# Side-chain choices in a minibinder for an anti-sigma factor antagonist

The target was a bacterial anti-sigma factor antagonist, a type of protein that helps regulate transcription by counteracting an anti-sigma factor. The binding site lay mostly on its helices, with nearby loops contributing, and the binder was a helical miniprotein of 86 residues.

Target sequence: MDIQIEYRTPYMVVYLSGEVDLHSSPSAREVILDCMKKKMPLLVDLSGVSYMDSSGVASLVEGYQAARKQSLDFALVAVAQSAMNVLKLARLDKVFPIHASLDDVV

Starting binder sequence: PSAFERFKEKAYKLVLESGDLALGLEFFVDFLIPAYALKEGKISAEEARKQILKRGEQLQERHGKGKELLDKIVKLGLEYVKEVEQ

In silico complex, binder last:
């Protein structure tokens, strides 16, 4: 799994690519929570995600909760079908703000 | 509602009542995967039961907390498998 970070005012953008699973989700969680510590609104781009399991979902939920505690925006962008299937199964597609592309936000 | 939808609703309600949303949703999603695969006919009831038990053990080992919630969701998952088996 690869993580890229980009600043697009006022947002920090985190790009996740590959498999977000038990092995890789701690790294994703750490990056997401570090962005929240910087008190910046966050977009998580999931366009490159080929697989997501429950540990990956938990990492996103933790970021969402951290953002809410600080009244910061947190949204998912360009969610790949593999990740979207898991989110929809868990009814989280109704919880997370989700945008089709970065252009819809920035 | 279908057996799968009843399982999903009961498990989700337990998660909302648990007070630890991130951990509870991790548990929830992890058991939805084998339950959905069974619903779609992609795995047998025997395989679904094995996956549910294995995932329960792995989640307890990894987190070491939330045992009450985890045990309840595992029980619901096994009841769902039994219902589909019939």

At the start, the binder's second helix ran across target residues from Ser54 to Gln65 and also met target Leu89 and Ala90. Its first helix lay beside target Leu89 and Arg91, and its third touched target Leu22. All structures and binding effects described here were predicted by computation, and none was measured in an experiment.

Each trial made one or more substitutions in the best design so far, called the reference, and was compared with it. The starting binder was the first reference.

1. Leu21Glu/Asp30Glu gave a poorer predicted binder. Both positions were on the second helix, where Leu21 had rested against target Gln65 and Asp30 had hydrogen-bonded to target Ser54. The variant could not be placed reliably on the target, so its new contacts were unknown. Charging the leucine position or lengthening the aspartate could each have disturbed the fit, but the trial did not separate them.

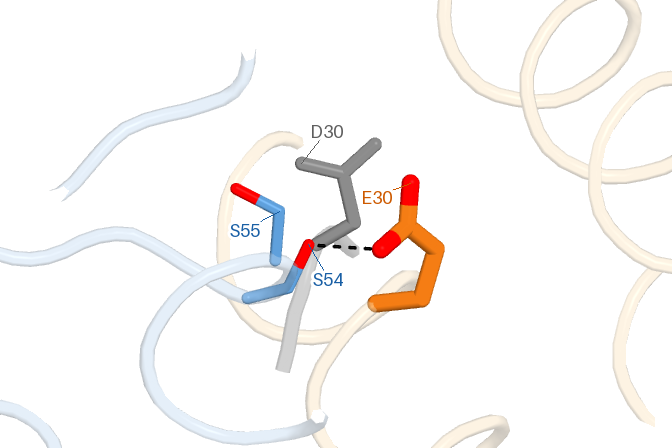
Asp30Glu is shown near target Ser54 and Ser55, with the old side chain in gray, the new one in orange and target residues in blue. Throughout, dashed lines are the polar contacts of just the one model drawn; a bond that most other predictions lack is treated as absent in the text.

2. With Leu25Arg, the modelled interaction got weaker. Leu25, on the second helix, had lain against target Val61, and the arginine variant had no dependable bound arrangement. A valine offers nothing to compensate a charge, so arginine was probably a poor match for this nonpolar patch.

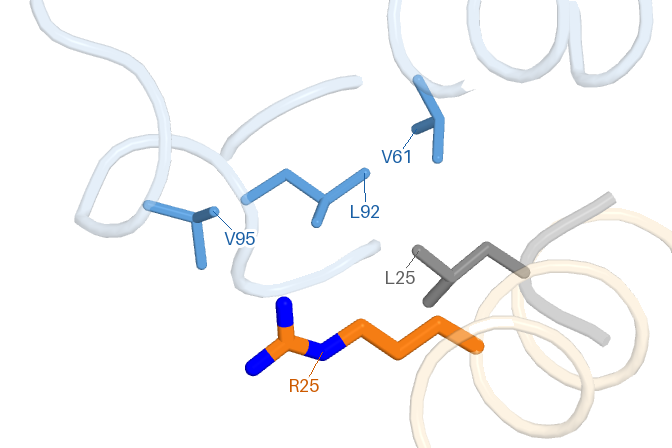
Leu25Arg is shown with target Val61, Leu92 and Val95.

3. Val29Ser also weakened the modelled interaction. Val29 had sat in the middle of the second helix against target Ser54 and Val57, and without it the binder's placement became uncertain. Serine is smaller and more polar, which suggested that the valine's hydrophobic packing had been useful.

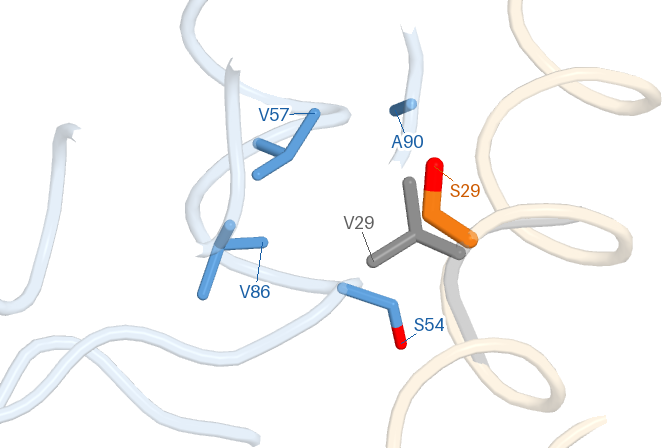
Val29Ser is shown among target Ser54, Val57, Val86 and Ala90.

4. Phe4Ser was a poorer predicted binder than the reference. The phenylalanine had reached from the first helix to target Leu89, and no trustworthy complex emerged for the variant. Removing the ring may have cost hydrophobic contact with that leucine, or loosened the binder's own packing.

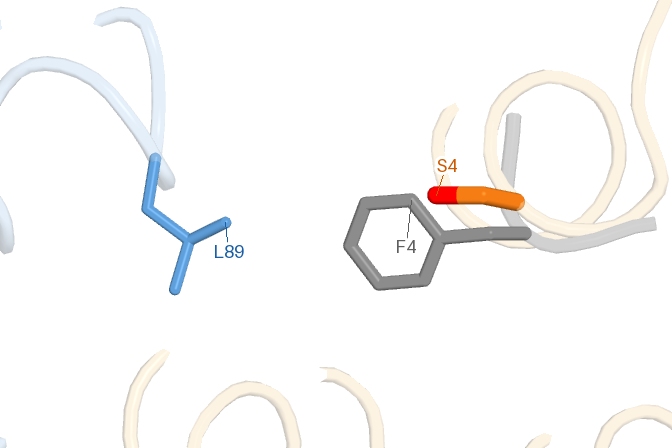
Phe4Ser is shown beside target Leu89, with the variant laid onto the earlier design's pose.

5. Ala22Leu/Val29Tyr made the modelled interaction weaker. On the second helix, Ala22 had fitted against target Val61 and Glu62, and Val29 against target Ser54 and Val57. Both substitutions added bulk where the proteins already met, so crowding was plausible, although the predicted complex was too uncertain to show it or to implicate either change.

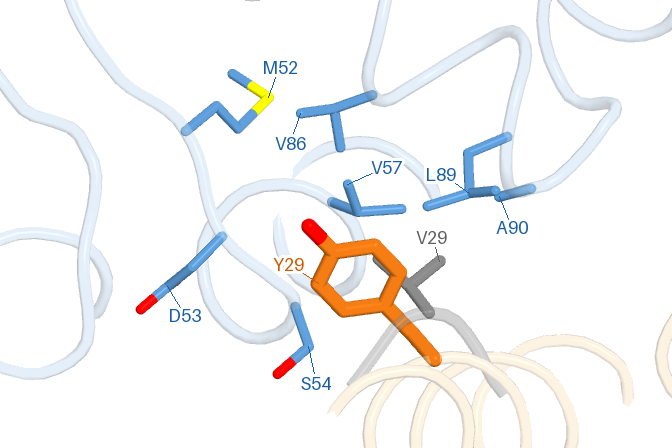
Val29Tyr is shown with target residues including Ser54, Val57, Val86 and Leu89.

6. Glu26Tyr/Tyr36Leu produced a poorer predicted binder. Glu26 had lain across target Ser54, Ser55 and Ala58, while Tyr36, farther along the second helix, had touched target Leu89. The variant settled into no convincing position. A rigid ring may have suited the serines less well than a flexible glutamate, but this pair alone could not establish that.

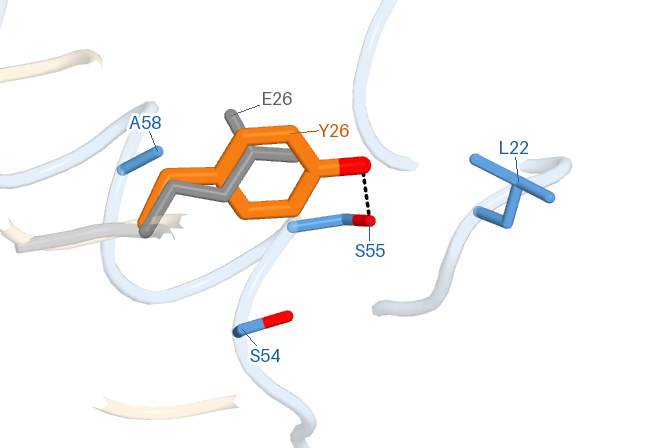
Glu26Tyr is shown with target Leu22, Ser54, Ser55 and Ala58.

7. The substitutions Glu26Leu/Leu32Val weakened the modelled interaction. The first removed a polar group beside target Ser54 and Ser55, and the second shortened a side chain on the same helix that had reached target Leu89 and Ala90. Either could have mattered, and there was no reliable structure from which to read new contacts.

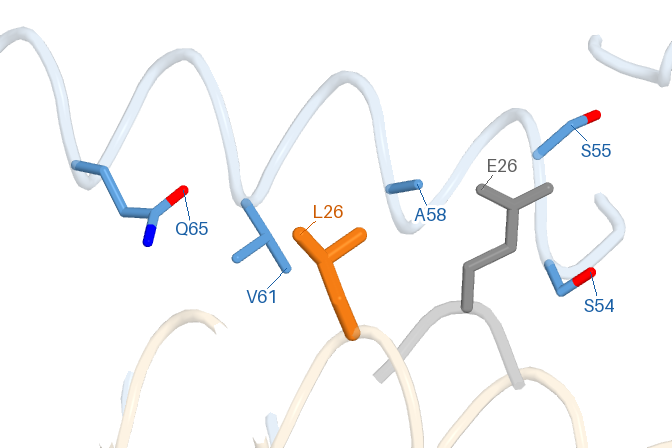
Glu26Leu is shown with target Ser54, Ser55, Ala58, Val61 and Gln65.

8. Lys8Gln left the modelled interaction about the same. Lys8, on the first helix, had hydrogen-bonded to the backbone of target Leu89 while holding its positive charge close to target Arg91. Glutamine kept the backbone bond, removed the like-charge pairing and hydrogen-bonded to Arg91. Elsewhere, binder Glu5 lost its salt bridge to Arg91 and binder Leu32 lost contact with target Ala90. The gains and losses may have cancelled, and the starting binder remained the reference.

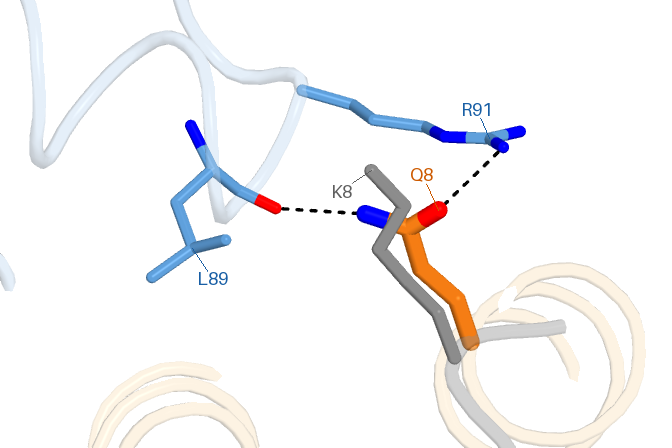
Lys8Gln is shown beside target Leu89 and Arg91.

9. Lys8Arg gave a better predicted binder and became the reference. Like lysine, arginine hydrogen-bonded to the backbone of target Leu89 and lay against target Arg91 despite their shared charge, while binder Glu5 lost its salt bridge. These contacts did not explain the gain. One possibility was that arginine's flat, spread-out charged group fitted better against another arginine.

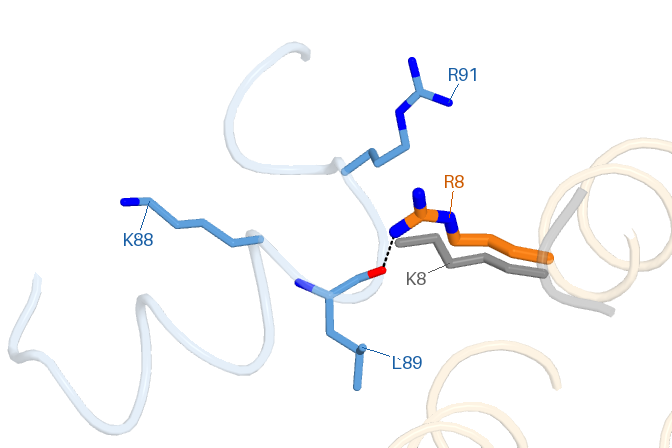
Lys8Arg is shown with target Lys88, Leu89 and Arg91.

10. With Glu9Asp/Tyr12Glu, the modelled interaction got stronger, and both substitutions were carried forward. In the reference, Glu9 had only grazed target Arg91 and Tyr12 had made no consistent target contact. Afterwards, Asp9 and Glu12, about a turn apart on the first helix, each formed a salt bridge with that loop arginine. Binder Val29 also gained contact with target Val57, while target Leu89 lost its packing with Phe4 and its backbone bond to Arg8. Better charge pairing probably outweighed those losses, though neither substitution could be credited alone.

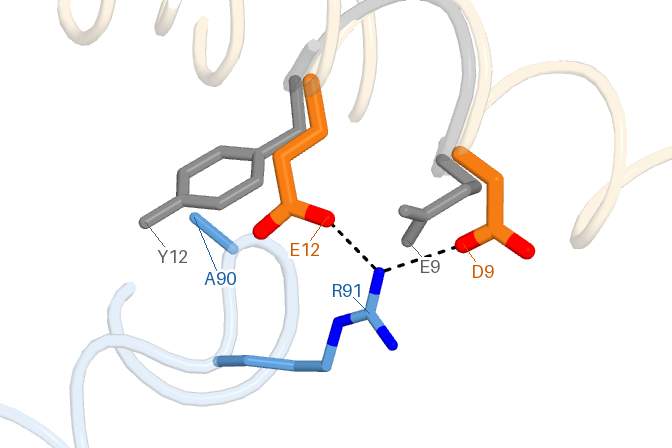
Glu9Asp/Tyr12Glu is shown with target Ala90 and Arg91.

11. Leu25Tyr made a far better predicted binder, which became the new reference. Leucine had touched only target Val61, whereas tyrosine kept that contact and extended to target Ala90 and Leu92. The hydrogen bond from binder Arg8 to the backbone of target Leu89 also returned. The ring appeared to span a nonpolar patch that leucine had only partly covered. Given the result with arginine here, reach seemed to help only with suitable chemistry.

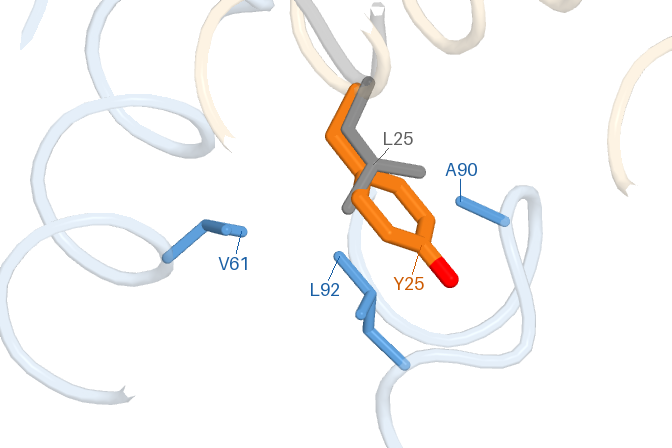
Leu25Tyr is shown with target Val61, Ala90 and Leu92.

12. Ala22Val/Asp30Tyr made little difference to predicted binding and was not kept. Val22 retained alanine's contacts with target Val61 and Glu62 and added target Ala58. Tyr30 still touched target Ser54 but lacked aspartate's hydrogen bond. Binder Leu21 also lost contact with target Val61, and binder Tyr25 with target Ala90. The larger pair was thus tolerated, perhaps because new packing offset what was lost.

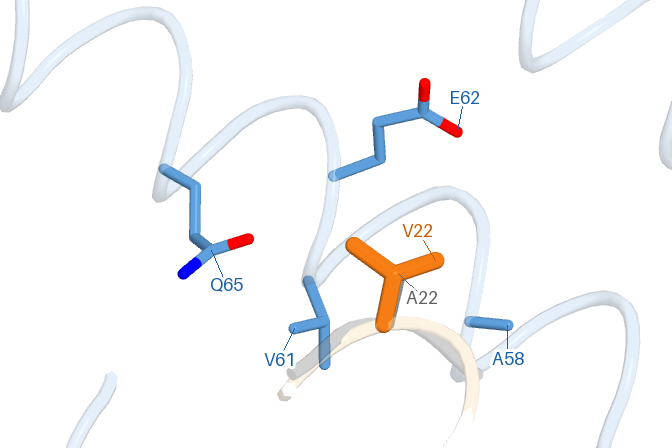
Ala22Val is shown with target Ala58, Val61, Glu62 and Gln65.

13. After Leu21Gln/Tyr36Phe, the modelled interaction was far weaker. Leu21 had rested on target Val61 and Gln65, but glutamine found no lasting partner. Phe36 touched target Ser54, Val57 and Val86 as well as tyrosine's old partner, Leu89. The whole binder had shifted, however, so these contacts belonged to a different arrangement. Losing the leucine's packing or the tyrosine's hydroxyl, near opposite ends of the second helix, might have caused the move.

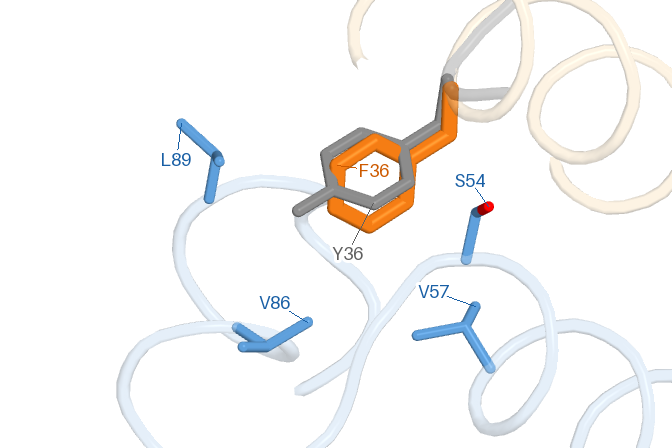
Tyr36Phe is shown with target Ser54, Val57, Val86 and Leu89, with the old binder laid onto the new pose.

14. Tyr36Leu left the modelled interaction essentially unchanged, and the reference kept its tyrosine. Leucine met target Leu89 as tyrosine had, so neither the ring nor its hydroxyl seemed essential. This cast suspicion on Glu26Tyr in trial 6 and Leu21Gln in trial 13. It was not proof, since the former used an earlier reference and the latter put a different residue at position 36.

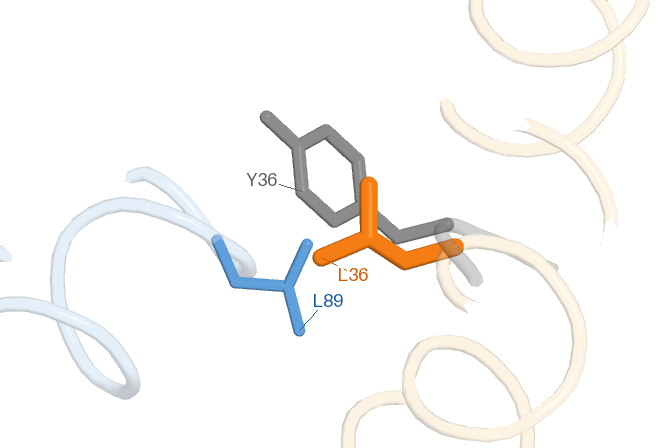
Tyr36Leu is shown beside target Leu89.

15. Val29Tyr, made on its own, was a poorer predicted binder. Tyrosine kept valine's contacts with target Ser54 and Val57 and spread to target Asp53, Val86, Leu89 and Ala90, while binder Glu12 gained packing against target Arg91. Yet binder Arg8 lost its bond to the Leu89 backbone, and binder Tyr25 lost contact with Ala90. The large ring probably won its extra contacts by crowding out better-placed neighbours.

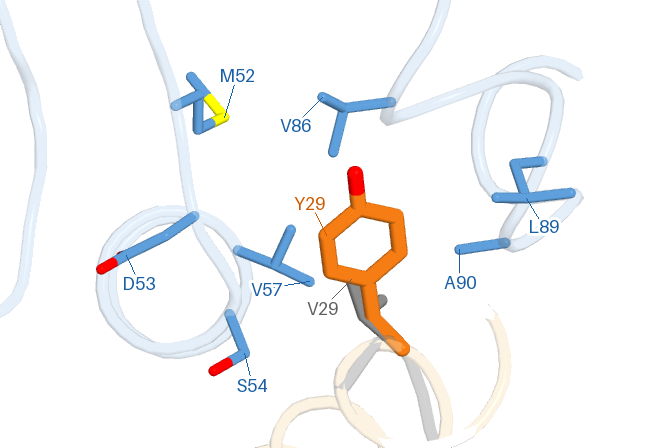
Val29Tyr is shown among target Met52, Asp53, Ser54, Val57, Val86, Leu89 and Ala90.

16. Val29Gln made the modelled interaction far weaker. Valine had nestled against target Ser54 and Val57, whereas the glutamine variant had no well-defined place on the target. Burying an amide without hydrogen-bond partners would be costly. Together with the serine and tyrosine results, this suggested a space suited to a compact, nonpolar side chain.

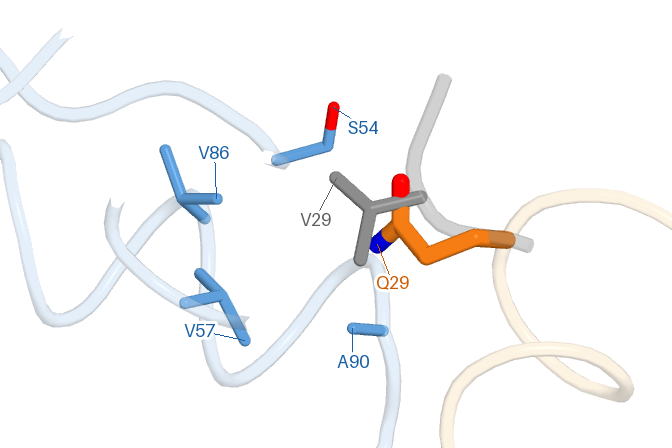
Val29Gln is shown with target Ser54, Val57, Val86 and Ala90.

The best design overall came from trial 11 and carried Lys8Arg/Glu9Asp/Tyr12Glu/Leu25Tyr. It was a far better predicted binder than the start, and its interface was modelled with confidence.

Final binder sequence: PSAFERFRDKAEKLVLESGDLALGYEFFVDFLIPAYALKEGKISAEEARKQILKRGEQLQERHGKGKELLDKIVKLGLEYVKEVEQ

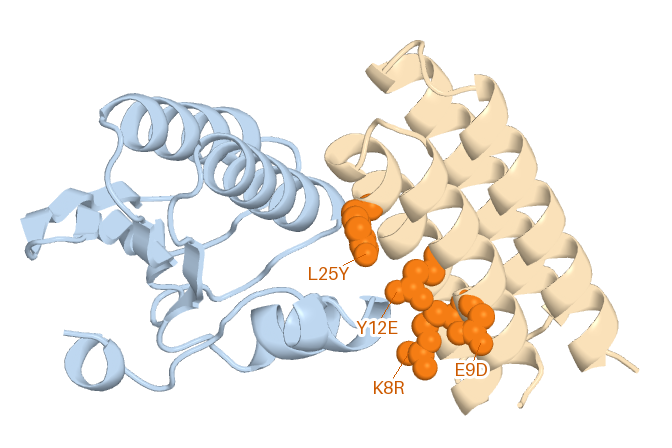
The whole final complex is shown with the target in pale blue, the binder in pale orange and the side chains that differ from the start as orange spheres.

Against this target, the predictions favored a largely hydrophobic face on the binder's second helix. At its centre were an aromatic residue at position 25, spanning target Val61, Ala90 and Leu92, and a compact valine at position 29, against target Ser54 and Val57. Binder Leu21 and Ala22 covered the area around target Val61, while binder Phe28, Leu32 and Tyr36 covered target Leu89 and Ala90, with leucine serving about equally well at position 36. Binder Glu26 and Asp30 stayed beside target Ser54, and binder Arg62 touched target Leu22, although their individual contributions were not isolated.

On the first helix, the predictions favored arginine at position 8, bonded to the backbone of target Leu89, and acidic residues at positions 9 and 12, paired with target Arg91. They disfavored a positive charge at position 25, polar or bulky residues at position 29 and, in the starting binder, serine in place of Phe4. Paired substitutions also argued, less firmly, against making position 21 polar or position 26 hydrophobic. Added bulk was favored where it extended nonpolar packing while leaving neighbouring contacts intact.